Target: cystatin domain-containing protein from Mytilus (the sequence may be one domain of it): MSKPQIYGGWGPEQRSDADIQALVDNNPQMISLLRAAMNDQVLQVTSLTYRSQVVAGINYVVKVRTQNNEHVLLRIFQPLPGQGQLELVKFKVTEPIPTEF

Starting design, a nanobody numbered sequentially along its chain: QVQLVESGGGLVQTGDSLRLSCAASGRTFSTLVMGWFRQAPGKERELVAAISWSGGRTYYADFAKGRFTISRDNAKNMLYLRMSSLKPEDTAVYYCAAGEEYDVKNPYGGFDYWGQGTQVTVSS

Predicted starting complex, target first:
């Protein structure tokens, strides 16, 4: 099933897939940044859900879980092909269990 | 909303130690990055120290390294700053601060919640 594309606005929250997991797995600098900011025990993250927004490239908001069950919300920018490298813009630690939804 | 209340300030002498406390409420404390700032009369507010969500990472301004220790107790919703070897130039109002996000290009630049401050005065 192809990912939905929402031009100019944020798309709906969706379950993650292999393509979204690859955003993190193929860009190990994200884990390095999380470790530097959070703790030495962050080794790998599992993507759970995401939203995307088409800009000049793609913005992603990806909810991930560390192997220590910490939930982290990642704001990621993917430039257009050939226009630079994928970049972690900002992130925050969230509650493990949402209080809404 | 996050409410932050500092305590433990006062008048001390050069060379003394002092421990500041900050009680936090209103949000889950473990989802907040915490920091201490200070502002001396006529100067800009400056970061003293910051601490990550779990306490696994700390940052100190150059003037604080080796003299100040930031810590947190997530079970009690408390942030601490232990200051030792105090000098007259440490005289300032000290503020507890909290933020939700870590901006990769400007770490520790995004504190959104602030206490009212506690005065520390170090006499010669």
């Amino acid at each position: 099933m192809s990912k939905p594309q929402i031009y100019g606005g944020w798309g709906p929250e969706q379950r993650s897939d292999a393509d979204i997991q690859a955003l993190v797995d193929n860009n190990p600098q994200m884990i390095s940044l999380l470790r530097a900011a959070m703790n030495d025990q962050v080794l790998q993250v599992t993507s759970l859900t995401y939203r995307s927004q088409v800009v000049a490239g793609i913005n992603y908001v990806v909810k991930v879980r560390t192997q220590n069950n910490e939930h982290v919300l990642l704001r990621i920018f993917q430039p257009l092909p050939g226009q630079g490298q994928l970049e972690l813009v900002k992130f925050k630690v969230t509650e493990p269990i949402p209080t809404e939804f | 909303q996050v409410q932050l209340v500092e305590s433990g300030g006062g008048l001390v002498q050069t060379g003394d130690s002092l421990r500041l406390s900050c009680a936090a409420s209103g949000r889950t404390f473990s989802t907040l990055v915490m920091g201490w700032f200070r502002q001396a009369p006529g100067k800009e507010r400056e970061l003293v120290a910051a601490i990550s969500w779990s306490g696994g990472r700390t940052y100190y301004a150059d003037f604080a390294k080796g003299r100040f220790t930031i810590s947190r107790d997530n079970a009690k919703n408390m942030l601490y700053l232990r200051m030792s070897s105090l000098k007259p130039e440490d005289t300032a109002v000290y503020y507890c601060a909290a933020g939700e996000e870590y901006d990769v290009k400007n770490p520790y630049g995004g504190f959104d919640y602030w206490g009212q401050g506690t005065q520390v005065t170090v006499s010669s």

Every structure and every outcome described here is computed: each is a prediction model's reading of the interface, not a laboratory result.

### Candidate 1: p.Arg57Ile with p.Val104Leu

This candidate pairs p.Arg57Ile in CDR2 with p.Val104Leu in CDR3, and its predicted effect is strongly negative. In the working design, Arg57 forms a salt bridge with the target's Asp40, its side chain hydrogen-bonds to the backbone of Arg35 and Ala36, and it packs along Ala36, Ala37, Met38 and Asn39. Ile57 keeps only the packing on Ala36 and Ala37. At position 104, Leu makes the same contacts as Val: packing on the target's Leu33, Leu88, Val89 and Phe91, and a backbone-to-backbone hydrogen bond with Val89. The visible loss is therefore at position 57, probably because a neutral side chain cannot replace the charge of Arg, but the pair cannot be split here. The working design is unchanged.

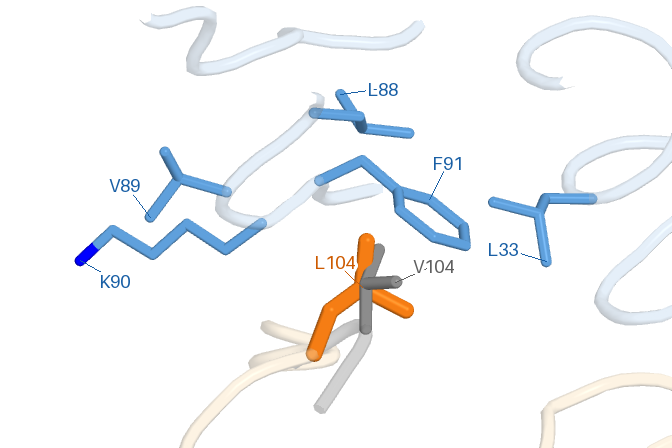
p.Val104Leu near the target's Leu33, Leu88, Val89, Lys90 and Phe91, with the old side chain in gray, the new one in orange and the target's residues in blue. Throughout, dashed lines are the polar contacts of just the one model drawn; the description keeps to bonds found in a majority of the models.

### Candidate 2: p.Lys105Arg

The single mutation p.Lys105Arg, in CDR3, is much less likely to bind, by the model. Lys105 forms a salt bridge with the target's Glu87. Arg carries the same positive charge and could in principle do the same job, yet the model does not settle on a trustworthy placement for this variant, so its new contacts cannot be read. The size of the drop is clear in the prediction; its cause is not. Lys105 stays.

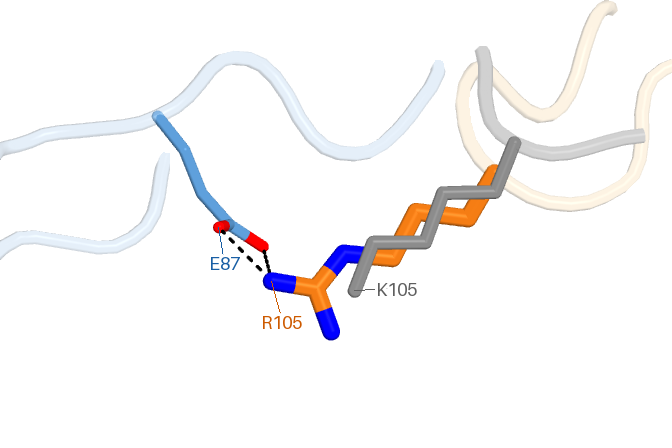
p.Lys105Arg beside the target's Glu87.

### Candidate 3: p.Asp103His

With p.Asp103His in CDR3, computed binding goes down. Asp103 lies at the edge of the interface, with only slight contact to the target's Val89 and Lys90. His103 packs more fully on Lys90, and the binder's Trp53 gains packing on Lys92. Elsewhere, Thr28 and Thr31 in CDR1 lose their packing on the target's Glu95 and Thr94, while the CDR2 serines shift: Ser52 gives up its hydrogen bond to the backbone of Met38 and packs on Ala37, and Ser54 forms a backbone-to-backbone hydrogen bond with Ala37. With contacts both won and lost, the list does not explain the result. Asp103 is retained.

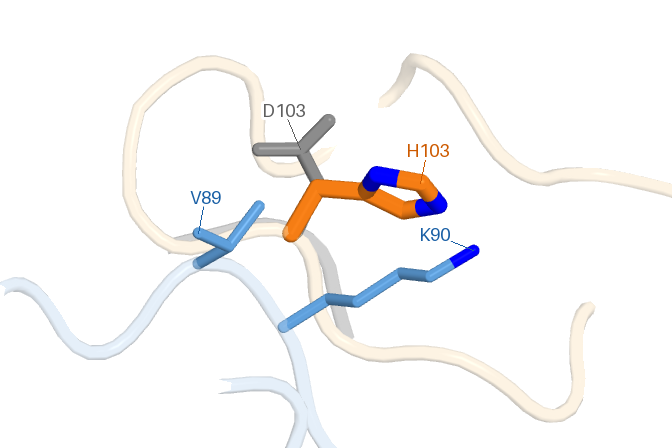
p.Asp103His near the target's Val89 and Lys90.

### Candidate 4: p.Arg57Ile

Here p.Arg57Ile is tested alone, and it comes out behind in the prediction. The salt bridge with the target's Asp40 disappears, as do the side-chain hydrogen bonds to the backbone of Arg35 and Ala36, leaving Ile57 packed on Ala36 and Ala37. Nearby, a hydrogen bond to the backbone of Met38 passes from the binder's Ser52 to Ser54. The likely reason for the drop is the lost charge and polarity, which Ile cannot supply. The fall is smaller than when p.Val104Leu is added, which hints that Leu104 brings no help of its own. The working design keeps Arg57.

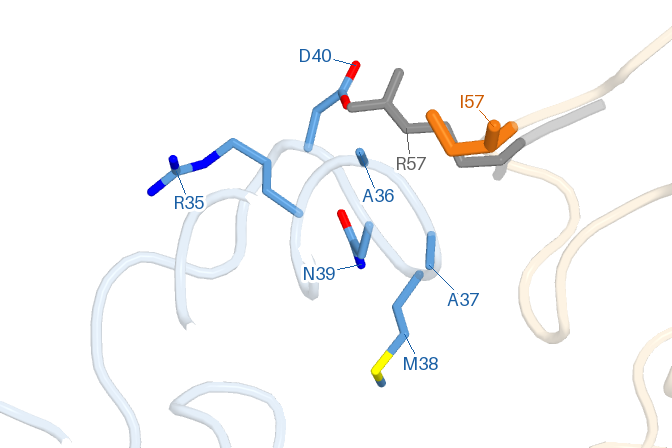
p.Arg57Ile near the target's Arg35, Ala36, Ala37, Met38, Asn39 and Asp40.

### Candidate 5: p.Arg57Ile with p.Asp103Pro and p.Lys105Arg

Three mutations are combined: p.Arg57Ile in CDR2, and p.Asp103Pro and p.Lys105Arg in CDR3. The predicted effect is strongly negative. Before the change, Arg57 holds the target's Asp40 and the neighboring backbone, Asp103 makes slight contact with Val89 and Lys90, and Lys105 pairs with Glu87. Afterward, the model offers no reliable placement for any of the three new residues. Ile57 and Arg105 have each scored poorly alone on this same background, so the result is consistent with those, but it says nothing separate about Pro103. Nothing is carried forward.

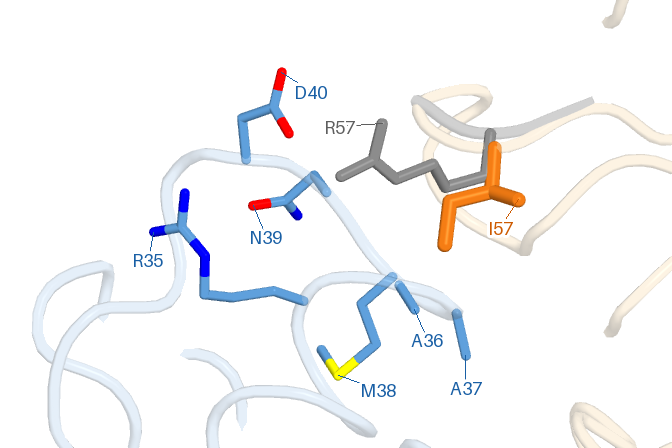
p.Arg57Ile, with the variant laid onto the earlier design's pose, near the target's Arg35, Ala36, Ala37, Met38, Asn39 and Asp40.

### Candidate 6: p.Arg57Trp

The mutation p.Arg57Trp puts a large aromatic ring in CDR2, and computed binding goes down sharply. Arg57 has the same role as before: a salt bridge with the target's Asp40, hydrogen bonds to the backbone of Arg35 and Ala36, and packing from Ala36 to Asn39. No dependable pose emerges for Trp57. As with Ile, the missing positive charge is a plausible cause, and the bulk of Trp may add to it. Arg57 remains.

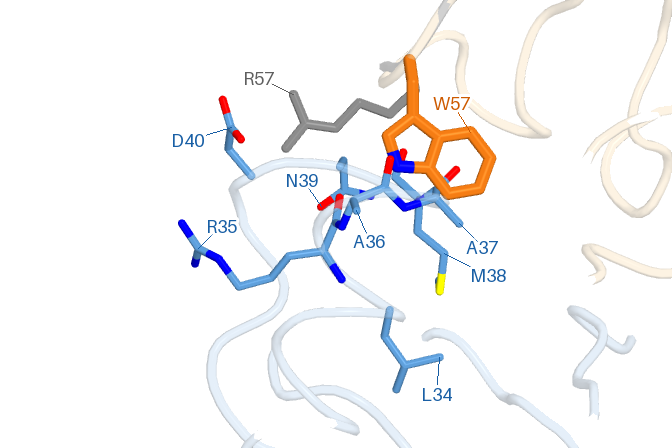
p.Arg57Trp, with the variant laid onto the earlier design's pose, near the target's Leu34, Arg35, Ala36, Ala37, Met38, Asn39 and Asp40.

### Candidate 7: p.Trp53Met with p.Gly99Ser and p.Asp103Pro

This candidate joins p.Trp53Met in CDR2 to p.Gly99Ser and p.Asp103Pro in CDR3. It comes out ahead in the prediction and becomes the working design. Trp53 packs on the target's Met38, Phe91 and Val93; Met53 keeps Phe91 and adds a backbone-to-backbone hydrogen bond with Ala37. Position 99 has no steady target contact before or after, and position 103 still makes only slight contact with Val89 and Lys90.

The surroundings shift too. Ser52 now packs on Ala37 and hydrogen-bonds to its backbone instead of Met38's, and Ser54 hydrogen-bonds to the backbone of Ala36. Thr28 and Thr31 lose their contacts with Glu95 and Thr94. One possible reading is that flexible, less bulky Met lets CDR2 sit better on the alanines, but the three mutations arrive together and none can be credited alone.

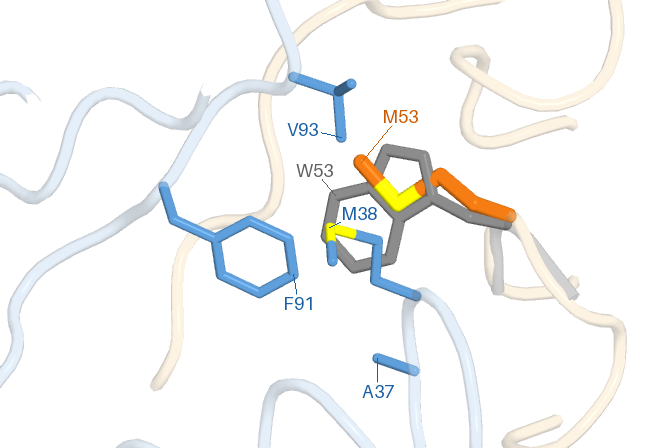
p.Trp53Met, with the old binder laid onto the new pose, near the target's Ala37, Met38, Phe91 and Val93.

### Candidate 8: p.Glu100Arg

For p.Glu100Arg in CDR3, the predicted effect is neutral. Glu100 packs on the target's Lys92 and forms a salt bridge with it. Arg100 replaces that attraction with a like charge close to the same lysine, which would normally be unfavorable. That the prediction hardly moves suggests this salt bridge contributes little. With no gain, Glu100 stays.

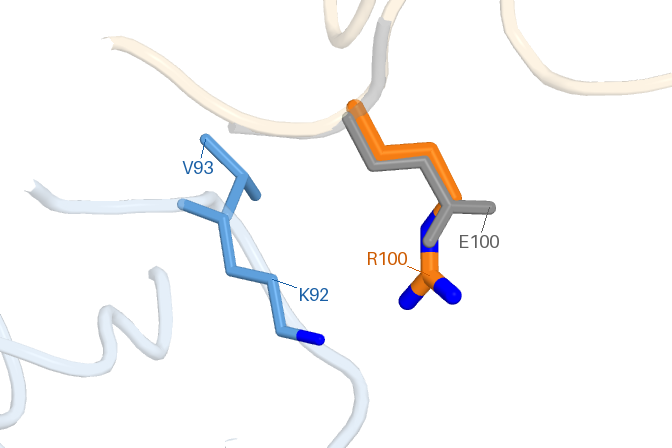
p.Glu100Arg near the target's Lys92 and Val93.

### Candidate 9: p.Glu101Phe with p.Tyr102Asp and p.Val104Asp

Three CDR3 mutations, p.Glu101Phe, p.Tyr102Asp and p.Val104Asp, make this candidate far less likely to bind, by the model. In the working design, Glu101 packs on the target's Lys90 and Lys92 and forms a salt bridge with Lys90. Tyr102 packs on Leu33, Ala37 and Phe91, and Val104 on Leu33, Leu88 and Val89; each also has a backbone-to-backbone hydrogen bond, with Phe91 and Val89 respectively. The variant has no pose firm enough to interpret. The swaps remove a negative charge facing lysines and put charges among hydrophobic residues, a likely source of trouble, though the shares cannot be divided. The working design is unchanged.

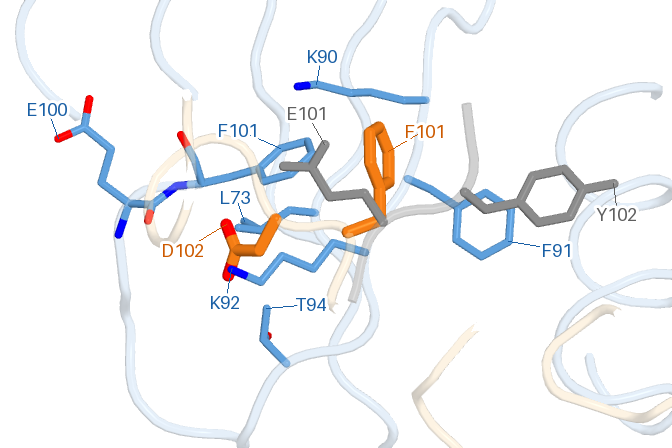
p.Glu101Phe and p.Tyr102Asp, with the variant laid onto the earlier design's pose, near the target's Leu73, Lys90, Phe91, Lys92, Thr94, Glu100 and Phe101.

### Candidate 10: p.Arg57Gln with p.Glu101His

With p.Arg57Gln in CDR2 and p.Glu101His in CDR3, computed binding goes down by a large margin. In this working design, Arg57 no longer reaches Asp40; it only packs on the target's Ala36 and Ala37. Glu101 still packs on Lys90 and Lys92 and holds its salt bridge with Lys90. Neither new side chain is placed with any certainty. Losing the negative charge beside two lysines probably hurts, but the pair leaves that unproven. Both original residues stay.

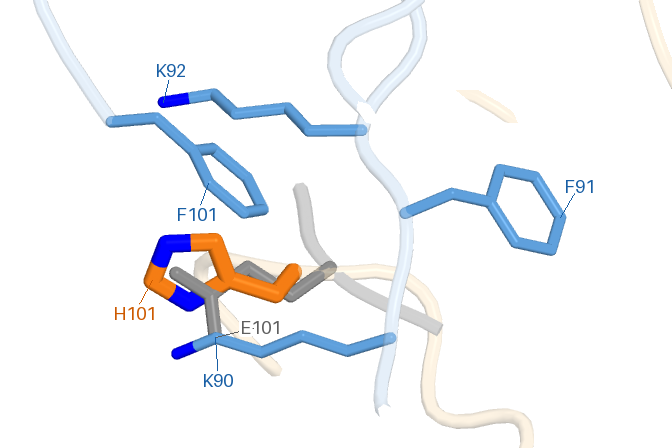
p.Glu101His near the target's Lys90, Phe91, Lys92 and Phe101.

### Candidate 11: p.Ser54Met with p.Glu101Asp

Pairing p.Ser54Met in CDR2 with p.Glu101Asp in CDR3 gives a strongly negative predicted effect. Ser54 is well engaged: its side chain hydrogen-bonds to the backbone of the target's Ala36 and Ala37, its backbone bonds to that of Ala37, and it packs on Met38. Glu101 again serves Lys90 and Lys92. The new pose is too uncertain to read. Met cannot make the hydrogen bonds of the Ser hydroxyl, and Asp keeps the charge on a shorter side chain; either could matter, and they are not separated. Neither is adopted.

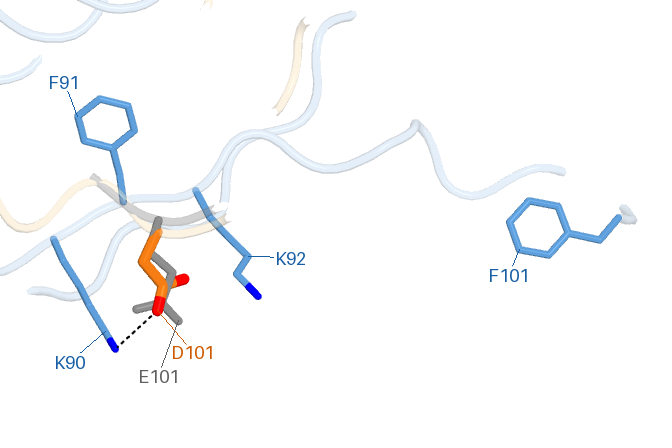
p.Glu101Asp near the target's Lys90, Phe91, Lys92 and Phe101.

### Candidate 12: p.Ser52Gly with p.Pro103Asp and p.Gly109Ala

This candidate combines p.Ser52Gly in CDR2 with p.Pro103Asp and p.Gly109Ala in CDR3, and it comes out behind in the prediction. Ser52 packs on the target's Ala37 and hydrogen-bonds to its backbone; Gly52 has no steady contact. Ser54 also loses its hydrogen bonds to Ala36 and Ala37. Position 103 makes the same slight contact with Val89 and Lys90 either way, and position 109 touches nothing steadily. The losses cluster around Gly52, which has no side chain to bond with, but the other two mutations may contribute. Ser52, Pro103 and Gly109 are kept.

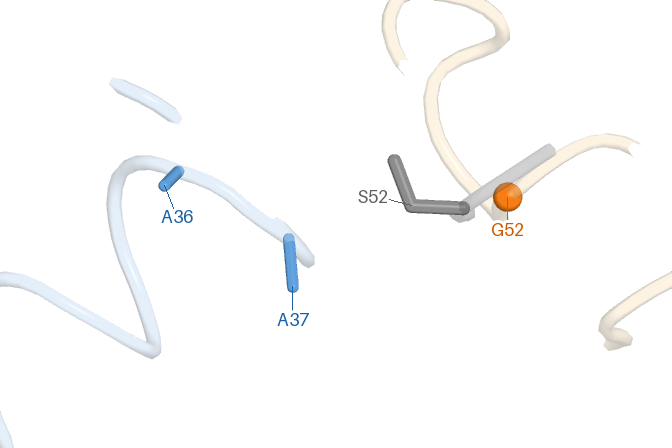
p.Ser52Gly near the target's Ala36 and Ala37.

### Candidate 13: p.Arg57Ile with p.Lys105Arg

The pair p.Arg57Ile in CDR2 and p.Lys105Arg in CDR3 has a positive predicted effect, and both mutations enter the working design. Ile57 packs on the target's Ala36 and Ala37 just as Arg57 does here, and Arg105 keeps the salt bridge with Glu87. Each mutation fares badly alone on the starting design. For Ile57, a plausible difference is that Arg57 no longer has polar contacts to lose. For Arg105, the contacts give no explanation.

The comparison with candidate 5 is instructive: adding Met53 and Ser99 to that candidate gives exactly this design. On that background, those two together turn a large predicted loss into a gain.

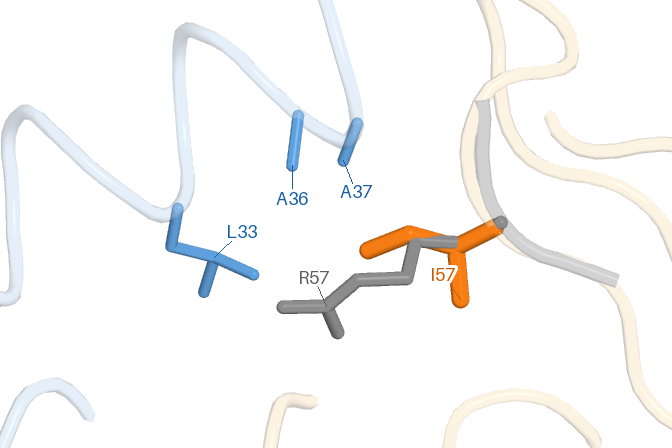
p.Arg57Ile near the target's Leu33, Ala36 and Ala37.

### Candidate 14: p.Ser54Thr with p.Arg105Tyr

Combining p.Ser54Thr in CDR2 with p.Arg105Tyr in CDR3 makes binding much less likely, by the model. Thr54 retains most of Ser54's contacts, including the side-chain hydrogen bond to the backbone of the target's Ala36 and the backbone-to-backbone bond with Ala37. It loses the side-chain bond to Ala37's backbone and gains packing on that residue. Tyr105 still packs on Glu87, but the salt bridge is gone, since Tyr lacks Arg's positive charge. That is the more visible loss, though not an isolated one. Ser54 and Arg105 stay.

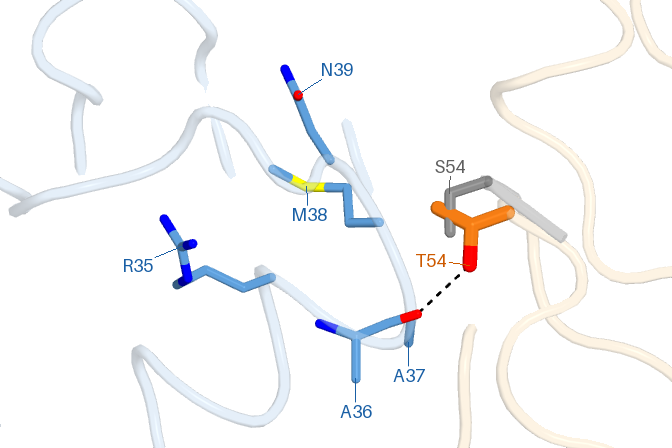
p.Ser54Thr near the target's Arg35, Ala36, Ala37, Met38 and Asn39.

### Candidate 15: p.Tyr108Phe

The mutation p.Tyr108Phe, late in CDR3, comes out ahead in the prediction and is carried forward. It removes one hydroxyl group and keeps the aromatic ring. Neither Tyr108 nor Phe108 has a steady contact with the target, so the interface does not explain the gain. An effect within the binder itself is possible, but nothing here shows one.

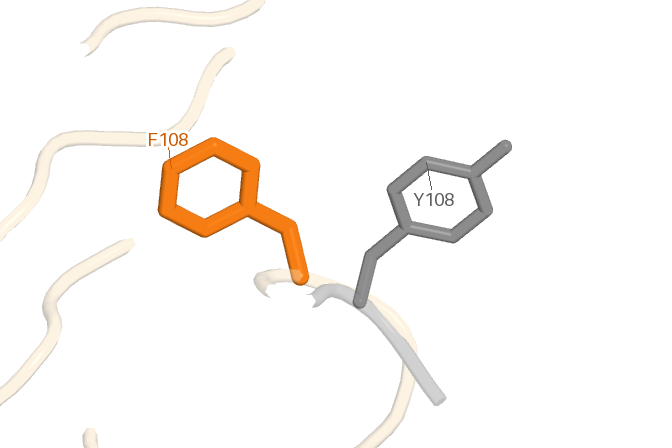
p.Tyr108Phe, where no target residue is close enough to be drawn.

### Candidate 16: p.Tyr102Trp

With p.Tyr102Trp in CDR3, computed binding goes down steeply. Tyr102 packs on the target's Leu33, Ala37 and Phe91 and shares a backbone-to-backbone hydrogen bond with Phe91. Trp102 keeps that bond and the packing on Phe91 but loses Leu33 and Ala37. The larger ring system probably fits this spot less well. Tyr102 stays.

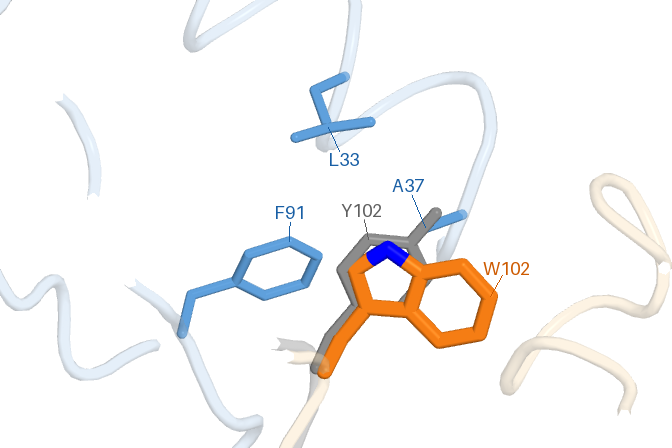
p.Tyr102Trp near the target's Leu33, Ala37 and Phe91.

### Final design

The best design overall is the one reached with p.Tyr108Phe. It carries Met53, Ile57, Ser99, Pro103, Arg105 and Phe108, and its predicted improvement over the starting design is large.

Final design: QVQLVESGGGLVQTGDSLRLSCAASGRTFSTLVMGWFRQAPGKERELVAAISMSGGITYYADFAKGRFTISRDNAKNMLYLRMSSLKPEDTAVYYCAASEEYPVRNPFGGFDYWGQGTQVTVSS

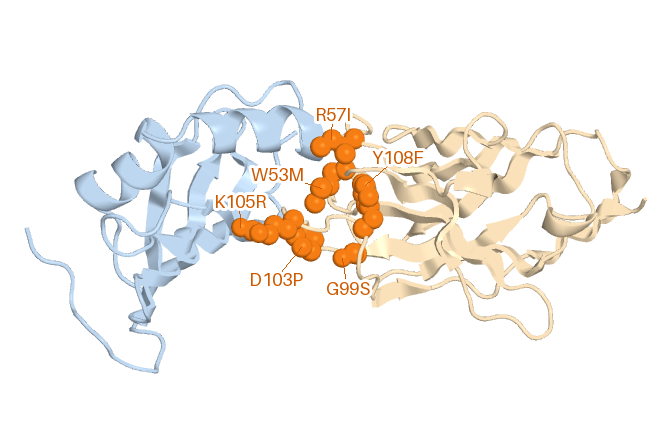
The whole final complex, with the target in pale blue, the binder in pale orange and the side chains that differ from the start as orange spheres.

### What this target wants from a binder

The predictions favor a CDR3 that lies along the target's strand from Glu87 to Lys92. Tyr102 and Val104 supply its hydrophobic contacts. Trp at 102 is strongly disfavored on its own, and Asp at either position appears only in a group that fails badly. Leu at 104 makes the same contacts as Val but has no support from the one pair that includes it.

Around this core, charge should complement the target. Glu101 faces Lys90 and Lys92, and every candidate replacing it falls far behind, though always with other mutations present. Position 105 favors a positive charge toward Glu87, with Arg preferred only in the later background. Position 100 seems tolerant, even of a reversed charge.

CDR2 meets Ala36, Ala37 and Met38. Small, hydroxyl-bearing Ser suits positions 52 and 54; the alternatives tried there do worse, but never in isolation. Met53 belongs to a favorable group. At position 57, Arg is favored while it reaches Asp40, and Ile becomes acceptable once that contact is gone.

What to avoid, then, is charge among the hydrophobic contacts, loss of charge beside Lys90 or Glu87, and oversized rings at positions 57 and 102. Two cautions remain: a mutation's predicted value can reverse with its background, as at positions 57 and 105, and some gains, as at position 108, have no explanation in the contacts.